Supplementary Note: Stepwise redesign of an antibody Fv against a bacterial WGR domain-containing protein

The target is a WGR domain-containing protein from Eubacteriales, and the binder is an antibody Fv. Residues are numbered sequentially along each chain as shown.

Target sequence: MEKRILISKILLFRDKIERWRICINYISNADFVLGYGFDKDKKMWKVYENNERGLKYEEYFKSEEEALEKLYKKVKFCYRTIK

Starting design, heavy and light chains: VH: EVQLVQSGAEVKKPGASVKVSCKASGYTFTSNFMYWVRQAPGQGLEWIGEINTGYGKTNFNEKFKSRATLTVDTSTSTAYLELSSLRSEDTAVYYCARGQNFEYWGQGTLVTVSS VL: DIQMTQSPSSLSASVGDRVTITCKASQNIEIELAWFQQKPGKAPKGLIRSASLLYSGVPSRFSGSGSGTDFTLTISSLQPEDFATYYCQQSVSFPFTFGQGTKVEIK

Structure prediction before any mutation:
């Protein structure tokens, strides 16, 4: 799936997951974030989740596409669990 | 429907503080972020910061961090911006806004700081 | 901080004109770019989010394009109610930042 299309699908959830923020290609230390970005130290793509206490989940991928697919799954799961 | 209703205009002297309120209705107040944005007369928009209304945690534009305080009162569904040590350049309309896309805005509160 | 630079700062146009406003980000923001319209004495109103997605109720004459650092807002046929100031905004990193604005005036 083209990167721009996948990002666009993810961002359709932005208004639907309440207090959760979606971060696209950016590593944020804010609370309640579902995001992905490139980790320059590891030279890999990171998917992460911050809760009210900071980093809760992180996973690394060789490709940006794999990271985006994982983020999309996490965003969809978040949407289903807050309904 | 989502509504954000702000407190009335304020006139302050340099060195004073101001506290602007933003009363929310039409949604679960603690389920989203509240943002504060200001606009000096004839100027553009400037993001001040945000508060997670359910947990009270804030993030600020560093420009304002030492002087701005964001709080909430969940019993009245009201967010507050307090700005201290006011200067003439703080003269602006102050807006609250809600939603990750800044979808809903308050009507604005004019704060005038004059010496 | 991510600097957002709009061009032009102002323009004069007639009803029916095609209007194009550009916004440049100082670093890659992917498609996390929004456009707002503001009329005098009013709060800003959302037009476009995610670079190209219209907010509910926004007329189809408004469109957005771009990704990365270069973005464009287009009004295909300017209407009397479109005379306003337009702002772009990035929502990638704190502080969230706006462009300086583009005032669209009647010629």
């Amino acid at each position: 799936m083209e990167k721009r299309i996948l990002i666009s699908k993810i961002l359709l959830f932005r208004d639907k997951i309440e207090r959760w923020r979606i971060c696209i290609n950016y590593i944020s230390n804010a609370d309640f974030v579902l995001g992905y970005g490139f980790d320059k130290d590891k030279k890999m793509w990171k998917v992460y989740e911050n809760n009210e206490r900071g980093l809760k989940y992180e996973e690394y991928f060789k490709s940006e596409e794999e990271a985006l697919e994982k983020l999309y799954k996490k965003v969809k799961f978040c949407y289903r669990t807050i309904k | 429907e989502v509504q954000l209703v702000q407190s009335g205009a304020e006139v302050k002297k340099p060195g004073a503080s101001v506290k602007v309120s933003c009363k929310a209705s039409g949604y679960t107040f603690t389920s989203n972020f509240m943002y504060w944005v200001r606009q000096a007369p004839g100027q553009g928009l400037e993001w001040i910061g945000e508060i997670n209304t359910g947990y009270g945690k804030t993030n600020f534009n560093e420009k304002f961090k030492s002087r701005a305080t964001l709080t909430v009162d969940t019993s009245t569904s009201t967010a507050y911006l307090e700005l201290s040590s006011l200067r003439s350049e703080d003269t602006a309309v102050y807006y609250c806004a809600r939603g990750q896309n800044f979808e809903y805005w308050g009507q604005g509160t004019l704060v005038t700081v004059s010496s | 901080d991510i600097q957002m630079t709009q061009s032009p700062s102002s323009l004069s146009a007639s009803v029916g004109d095609r209007v194009t406003i550009t916004c440049k980000a100082s670093q890659n923001i992917e498609i996390e770019l929004a456009w707002f319209q503001q009329k005098p004495g009013k709060a800003p109103k959302g037009l476009i989010r995610s670079a190209s997605l219209l907010y509910s109720g926004v007329p189809s004459r408004f469109s957005g394009s771009g990704s990365g650092t270069d973005f464009t807002l287009t009004i295909s046929s300017l209407q009397p109610e479109d005379f306003a100031t337009y702002y772009c905004q990035q929502s990638v990193s704190f502080p969230f930042t706006f462009g300086q604005g583009t005032k669209v005036e009647i010629k």

All structures and binding effects described here are computed predictions; none has been measured in a laboratory.

The first design combines heavy-chain Y55R with light-chain E30D. In the starting design, the parent here, heavy-chain Y55 sits in CDR-H2 and packs against target R19, F32 and E52. Light-chain E30, in CDR-L1, forms a salt bridge with target K3, hydrogen-bonds to target N25 and packs on target I24 and N25, although it also lies near the like-charged target E64. The double swap is predicted to destabilize the complex strongly, and the parent is kept. The model offers no reliable placement for either new side chain. A plausible contributor is the positive charge that Y55R brings towards target R19, but the two swaps are not separated.

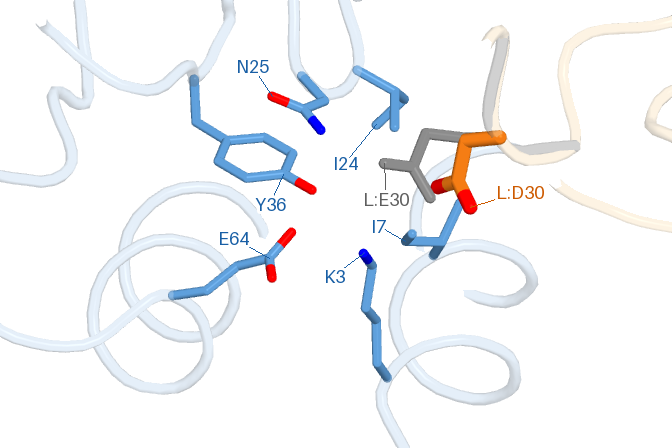
Light-chain E30D modelled onto the parent's pose, with the old side chain in gray, the new one in orange and target residues, including K3, I24, N25 and E64, in blue. In every panel, a dashed line is a polar contact in that particular model; the text counts only contacts that most of the models share.

The second design pairs heavy-chain E50R with light-chain S93A. Heavy-chain E50, in CDR-H2, forms a salt bridge with target R21, while light-chain S93, in CDR-L3, packs on target Y26. This design ranks far lower than the parent, which stays in place, and neither new residue can be positioned with confidence. The likely problem is charge: E50R replaces an acid that pairs with target R21 by a base that should repel it. The share owed to S93A remains unknown.

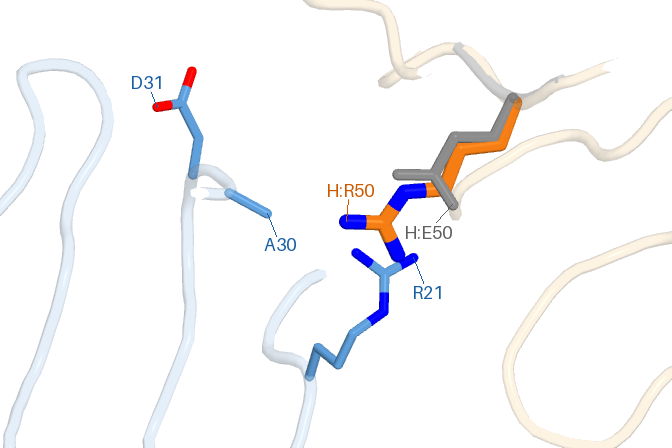
Heavy-chain E50R modelled onto the parent's pose, with target R21, A30 and D31.

The third design makes one swap, heavy-chain Y55G, which removes the whole side chain that packs on target R19, F32 and E52. It is predicted to destabilize the complex, by a clear but not extreme margin, so Y55 is retained. No dependable contacts can be assigned to G55. Because this swap stands alone, the drop belongs to it, and the probable reason is the loss of the aromatic ring and its packing surface.

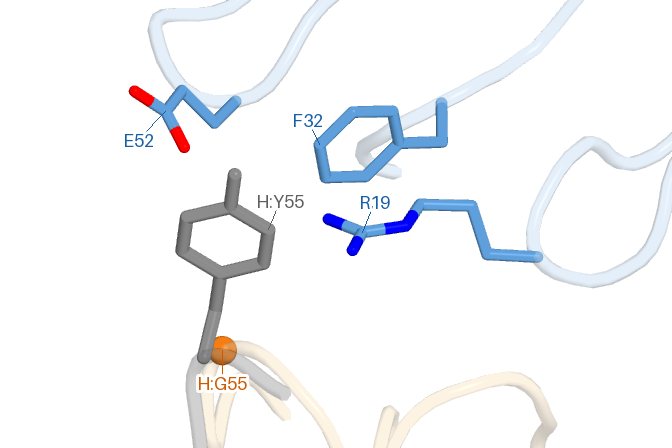
Heavy-chain Y55G beside target R19, F32 and E52.

The fourth design tests heavy-chain Y55F, which keeps the ring at the same CDR-H2 position but removes the tyrosine's hydroxyl group. It ranks level with the parent and is not carried forward. F55 still packs on target R19 and F32, while the contact with target E52 disappears. This suggests that the ring matters more here than the hydroxyl or the contact with E52.

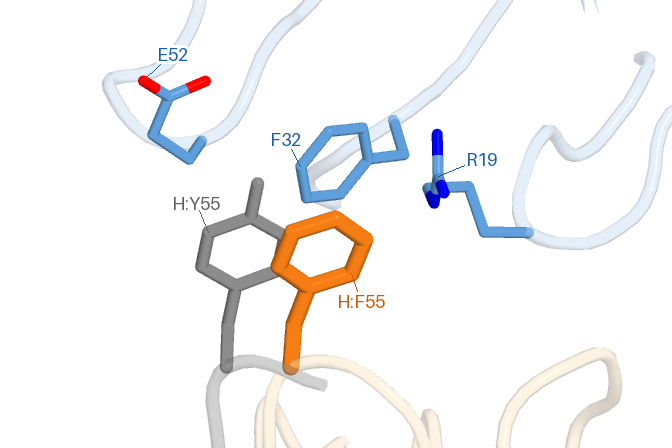
Heavy-chain Y55F beside target R19, F32 and E52.

The fifth design makes four swaps: heavy-chain N32D + Y55W and light-chain V92L + F96Y. Heavy-chain N32, in CDR-H1, makes only slight contact with target E18, and Y55 packs as before on target R19, F32 and E52. In CDR-L3, light-chain V92 packs on target Y26, and F96 just reaches target R21. Together the swaps are predicted to destabilize the complex by a wide margin, and the parent stands. None of the four new side chains has a trustworthy modelled position. One possible contributor is N32D, which points an acid towards the acidic target E18, but the design cannot show which swap does the damage.

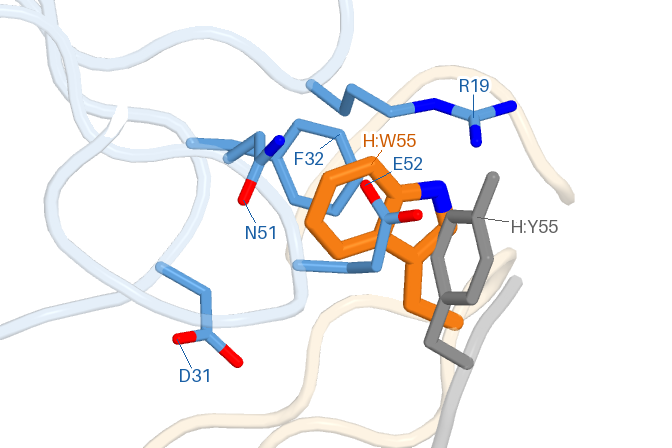
Heavy-chain Y55W modelled onto the parent's pose, near target R19, D31, F32, N51 and E52.

The sixth design joins two heavy-chain swaps, E50L + E103G. E50 holds the salt bridge with target R21. E103, in CDR-H3, lies close to target D15, an unfavorable pairing of like charges. The design ranks far below the parent, which is retained, and the interface around both positions is not modelled with confidence. Leucine cannot pair with the charge on target R21, which probably hurts. Whatever relief E103G might bring is not enough to rescue the combination.

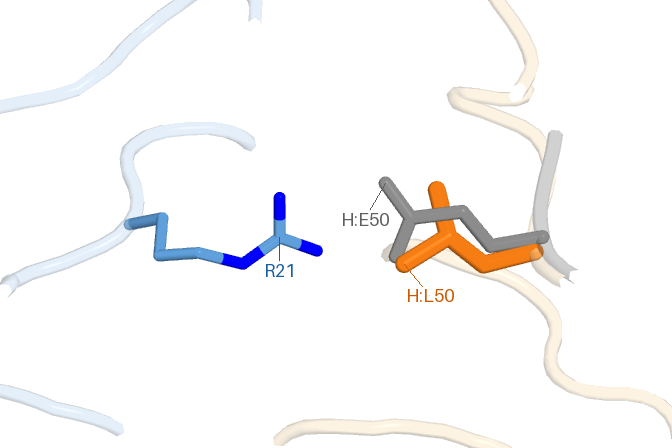
Heavy-chain E50L modelled onto the parent's pose, facing target R21.

The seventh design combines heavy-chain F33L with light-chain L53F. Heavy-chain F33, in CDR-H1, packs on target R19 and R21, whereas light-chain L53, in CDR-L2, only grazes target S8 and L12. The result is essentially no change in rank, and neither swap is kept. L33 has much weaker contact with target R19 and R21, and heavy-chain Q100 loses a hydrogen bond to the backbone of target W20. In exchange, the larger F53 now packs on target S8 and L12. The gain on the light chain may offset the loss on the heavy chain, though only separate tests could confirm that.

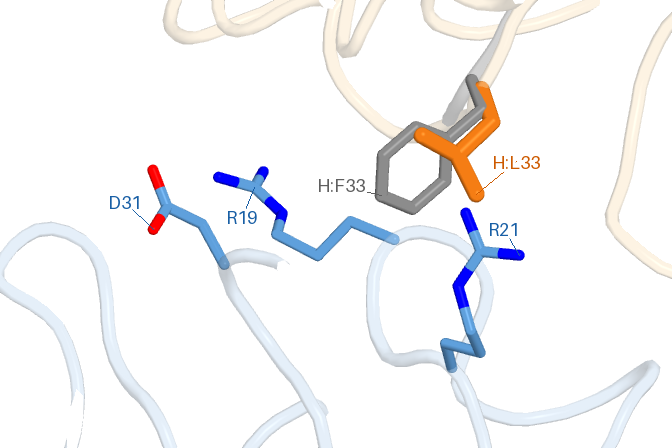
Heavy-chain F33L near target R19, R21 and D31.

The eighth design makes three swaps in CDR-H2, heavy-chain G54H + Y55F + G56L, along with light-chain E30Q in CDR-L1. G54 and G56 have no lasting contact with the target. Y55 packs on target R19, F32 and E52, and light-chain E30 has the mixed surroundings described earlier, with target K3 and N25 as partners and target E64 as a like-charged neighbor. This combination is predicted to stabilize the complex, and all four swaps pass into the new parent. H54 packs on target R19, F55 packs on target F32, and L56 still touches nothing consistently. Q30 gives up the salt bridge with target K3 but hydrogen-bonds to the backbone of target N25 and packs on N25 and Y26. Elsewhere, heavy-chain R98 gains a salt bridge with target E18 and light-chain R49 gains one with target D15, while some packing by heavy-chain S31 and F33 and light-chain I31 is lost. The added polar and charged contacts may explain the gain, but no single swap can claim it.

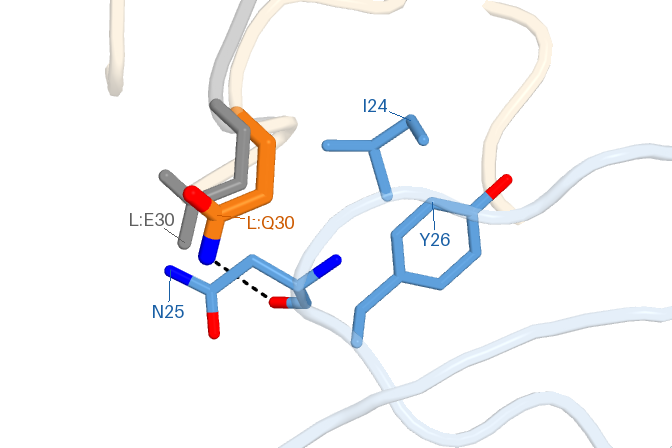
Light-chain E30Q in the new pose, with the old binder overlaid, near target I24, N25 and Y26.

The ninth design adds heavy-chain N32R + G99R and light-chain R49A + S91T. N32 now packs on target E18, and G99, in CDR-H3, has no steady partner. Light-chain R49, a framework residue beside CDR-L2, packs on and forms a salt bridge with target D15, while S91, in CDR-L3, makes marginal contact with target Y26. The design ranks lower than the parent and is set aside. R32 does form a salt bridge with target E18, but heavy-chain R98 loses its own bridge to the same residue. R99 finds no steady contact, A49 loses touch with target D15, and T91 behaves much like S91. The new charge pair thus seems to replace an old one, while the pairing with D15 is simply lost.

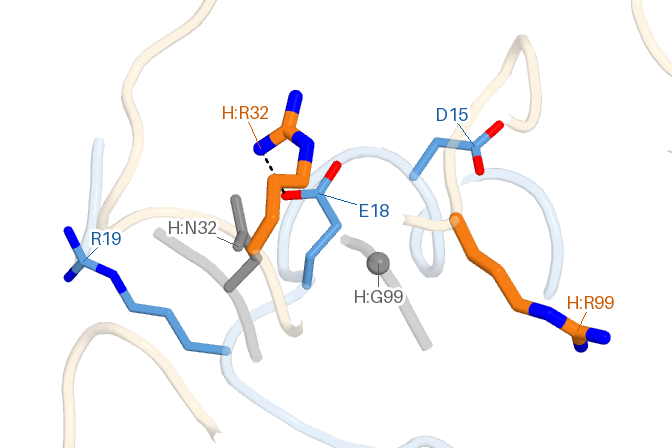
Heavy-chain N32R and G99R near target D15, E18 and R19.

The tenth design contains heavy-chain E50R + F55V + G99L and light-chain S91T. In the parent, E50 pairs with target R21, F55 packs on target F32, G99 has no steady contact and S91 scarcely reaches target Y26. The design is predicted to destabilize the complex strongly, leaving the parent unchanged, and the new side chains cannot be placed reliably. Repulsion between R50 and target R21 is again a reasonable suspect. F55V also removes an aromatic ring, so the cause stays shared.

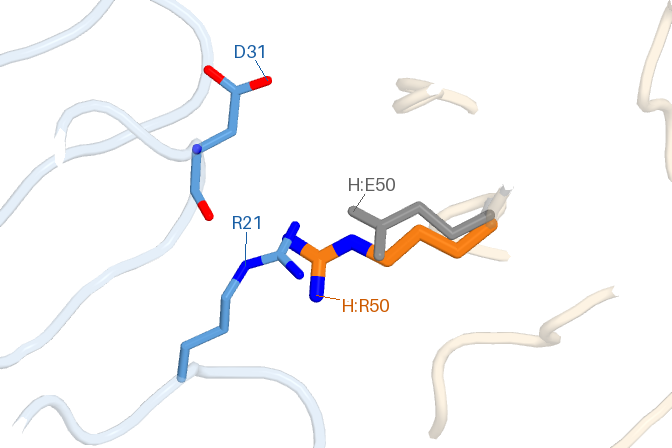
Heavy-chain E50R modelled onto the parent's pose, near target R21 and D31.

The eleventh design isolates light-chain R49W, replacing the framework arginine that packs on and forms a salt bridge with target D15. It ranks lower than the parent, and R49 is kept. W49 packs on target L11 and R14 instead. Tryptophan is uncharged and cannot replace the salt bridge, so the new packing apparently does not repay the lost charge pair.

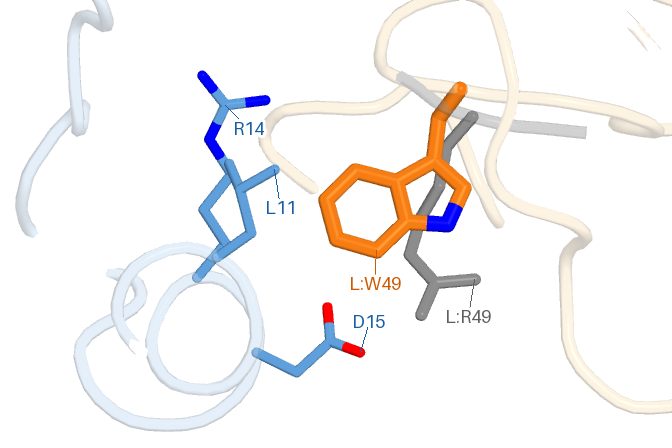
Light-chain R49W near target L11, R14 and D15.

The twelfth design is another single swap, heavy-chain S31D in CDR-H1. S31 forms a backbone-to-backbone hydrogen bond with target R19, and its side chain has no steady contact. The swap is predicted to stabilize the complex, and D31 enters the parent. The backbone hydrogen bond remains, and the new acid adds a salt bridge with target R19. Opposite charges offer a simple explanation, and here the improvement can be assigned to one residue.

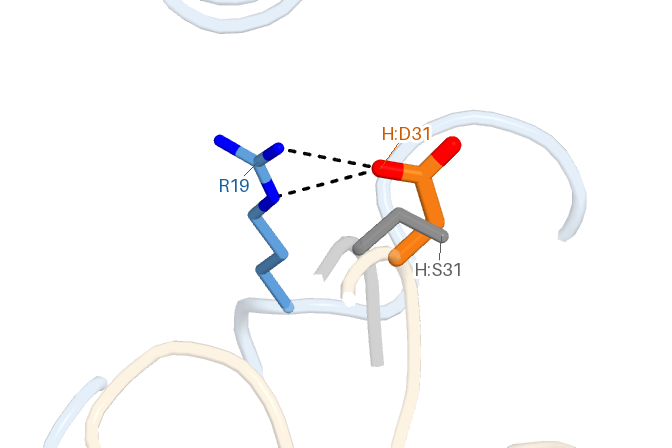
Heavy-chain S31D beside target R19.

The thirteenth design couples heavy-chain N32S in CDR-H1 with T53V in CDR-H2. N32 packs on target E18, whereas T53 has no steady contact with the target. The pair ranks far higher than the parent, and both swaps are carried forward. S32 still packs on target E18 and now hydrogen-bonds to it, while V53 remains without a steady contact. Heavy-chain H54 also gains a hydrogen bond to target R19, although the backbone hydrogen bond from heavy-chain T30 to R19 is lost. The small polar serine seems to suit the acidic E18, but these contacts hardly account for so large a gain, and the role of T53V is unresolved.

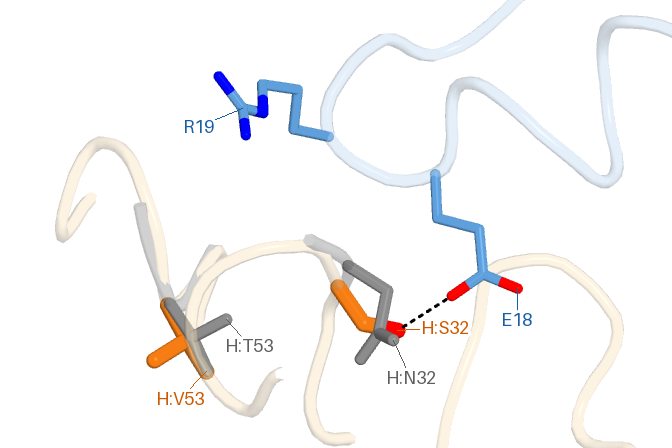
Heavy-chain N32S and T53V near target E18 and R19.

The fourteenth design tests heavy-chain R98Y alone. R98, in CDR-H3, forms a salt bridge with target E18. The swap is predicted to destabilize the complex by a large margin, so R98 remains. Y98 has no steady contact with the target. The hydrogen bond from heavy-chain S32 to target E18 disappears, as does packing by F55 on target W20 and by K57 on target D31, while E50 now sits close to the like-charged D31. F33 and N52 gain packing on target R19 and F32, respectively. The likely root is the loss of positive charge opposite E18, with the neighboring contacts shifting too.

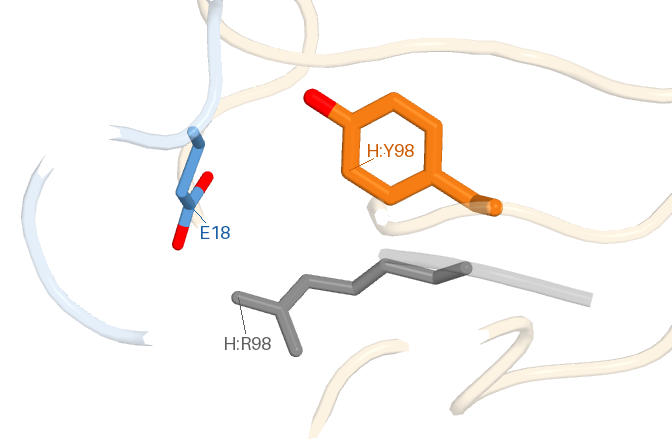
Heavy-chain R98Y near target E18.

The fifteenth design joins heavy-chain R98M + N101G with light-chain I31V + E32T. R98 pairs with target E18, and N101, also in CDR-H3, hydrogen-bonds to target D15. In CDR-L1, I31 packs on target L11 and I24, while E32 forms a salt bridge with target R14 and packs on target Y26. The design ranks far lower, and all four original residues stay. M98 has only slight contact with E18, and G101 has none that lasts. V31 barely meets target R14, and T32 keeps a hydrogen bond to R14 but not the salt bridge. Two charge pairs vanish together, which probably contributes, but the individual costs cannot be divided.

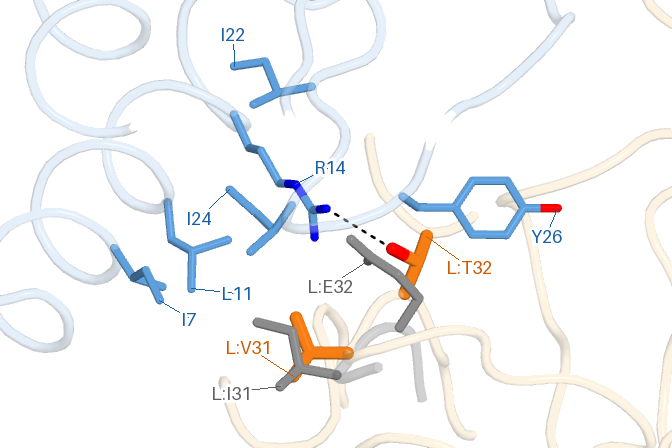
Light-chain I31V and E32T near target I7, L11, R14, I22, I24 and Y26.

The sixteenth design pairs two heavy-chain swaps in CDR-H2, E50D + H54R. E50 forms its salt bridge with target R21, and H54 both packs on and hydrogen-bonds to target R19. The combination is predicted to destabilize the complex strongly, and the parent is retained. D50 preserves the salt bridge with R21. R54 still packs on R19 but loses the hydrogen bond and brings two positive charges together. That repulsion is a likely factor, although F55 also loses packing on target R19 and W20, and the effect of the shorter D50 is not isolated.

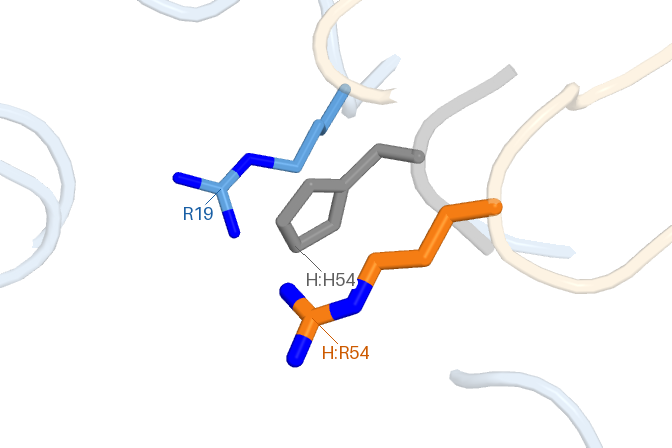
Heavy-chain H54R beside target R19.

The seventeenth design combines heavy-chain S32Q + E50I + R98T with light-chain S50A. S32 hydrogen-bonds to and packs on target E18, E50 pairs with target R21, and R98 pairs with target E18. Light-chain S50, in CDR-L2, packs on target L11 and hydrogen-bonds to target R14. This design ranks far below the parent, which again stands, and none of the replacements has a dependable modelled position. E50I and R98T each remove a charge that faces an opposite charge on the target, a probable cause, but the four effects cannot be separated.

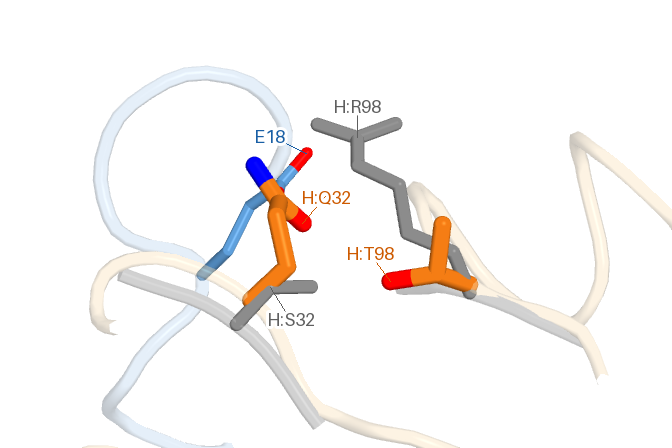
Heavy-chain S32Q and R98T modelled onto the parent's pose, near target E18.

The best design overall is the parent established by the thirteenth design. It carries heavy-chain S31D + N32S + T53V + G54H + Y55F + G56L and light-chain E30Q, and it ranks far higher than the starting design, with a confidently predicted interface.

Final design, heavy and light chains: VH: EVQLVQSGAEVKKPGASVKVSCKASGYTFTDSFMYWVRQAPGQGLEWIGEINVHFLKTNFNEKFKSRATLTVDTSTSTAYLELSSLRSEDTAVYYCARGQNFEYWGQGTLVTVSS VL: DIQMTQSPSSLSASVGDRVTITCKASQNIQIELAWFQQKPGKAPKGLIRSASLLYSGVPSRFSGSGSGTDFTLTISSLQPEDFATYYCQQSVSFPFTFGQGTKVEIK

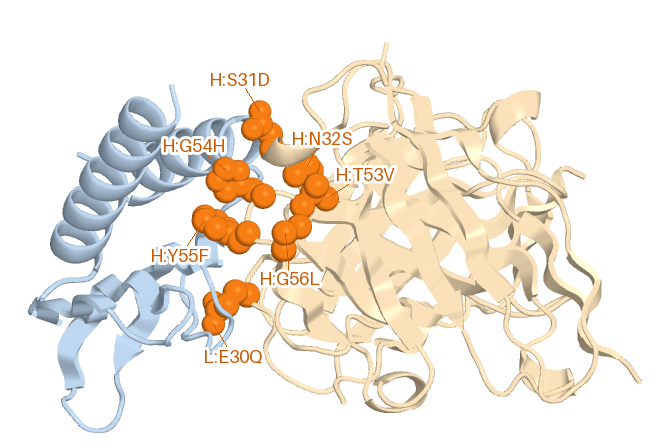
The whole final complex, with the target in pale blue, the binder in pale orange and the side chains that differ from the starting design as orange spheres.

Taken together, the predictions favor a binder that matches the alternating charges on this target. Target R19 and R21 call for acidic or neutral polar partners. Heavy-chain D31 is the clearest case, since it helps as a single swap, and H54 also suits R19, although it arrived in a group. Every replacement of heavy-chain E50 falls in a design that ranks far lower, whether the new residue is basic, greasy or the shorter aspartate. Each time another swap is present, so keeping glutamate is well supported but not proven.

Target E18 and D15 favor the opposite charge. Heavy-chain R98 should stay arginine, as R98Y alone is costly and the methionine and threonine versions fall in losing combinations. Light-chain R49 should also stay, since neither tryptophan alone nor alanine in a group does as well. At heavy-chain position 32, small polar serine appears in the best design, while aspartate, arginine and glutamine appear only in losing combinations.

Heavy-chain position 55 needs an aromatic ring of moderate size. Phenylalanine matches tyrosine, and glycine is worse on its own. Arginine, valine and the bulkier tryptophan occur only in designs that fall far behind, with other swaps present. On the light chain, Q30 fits the polar edge at target N25, and E32 offers a partner for target R14, though neither was tested alone. Above all, the predictions advise against placing like charges together, removing a salt bridge for the sake of new packing, or trimming away the aromatic ring at heavy-chain position 55.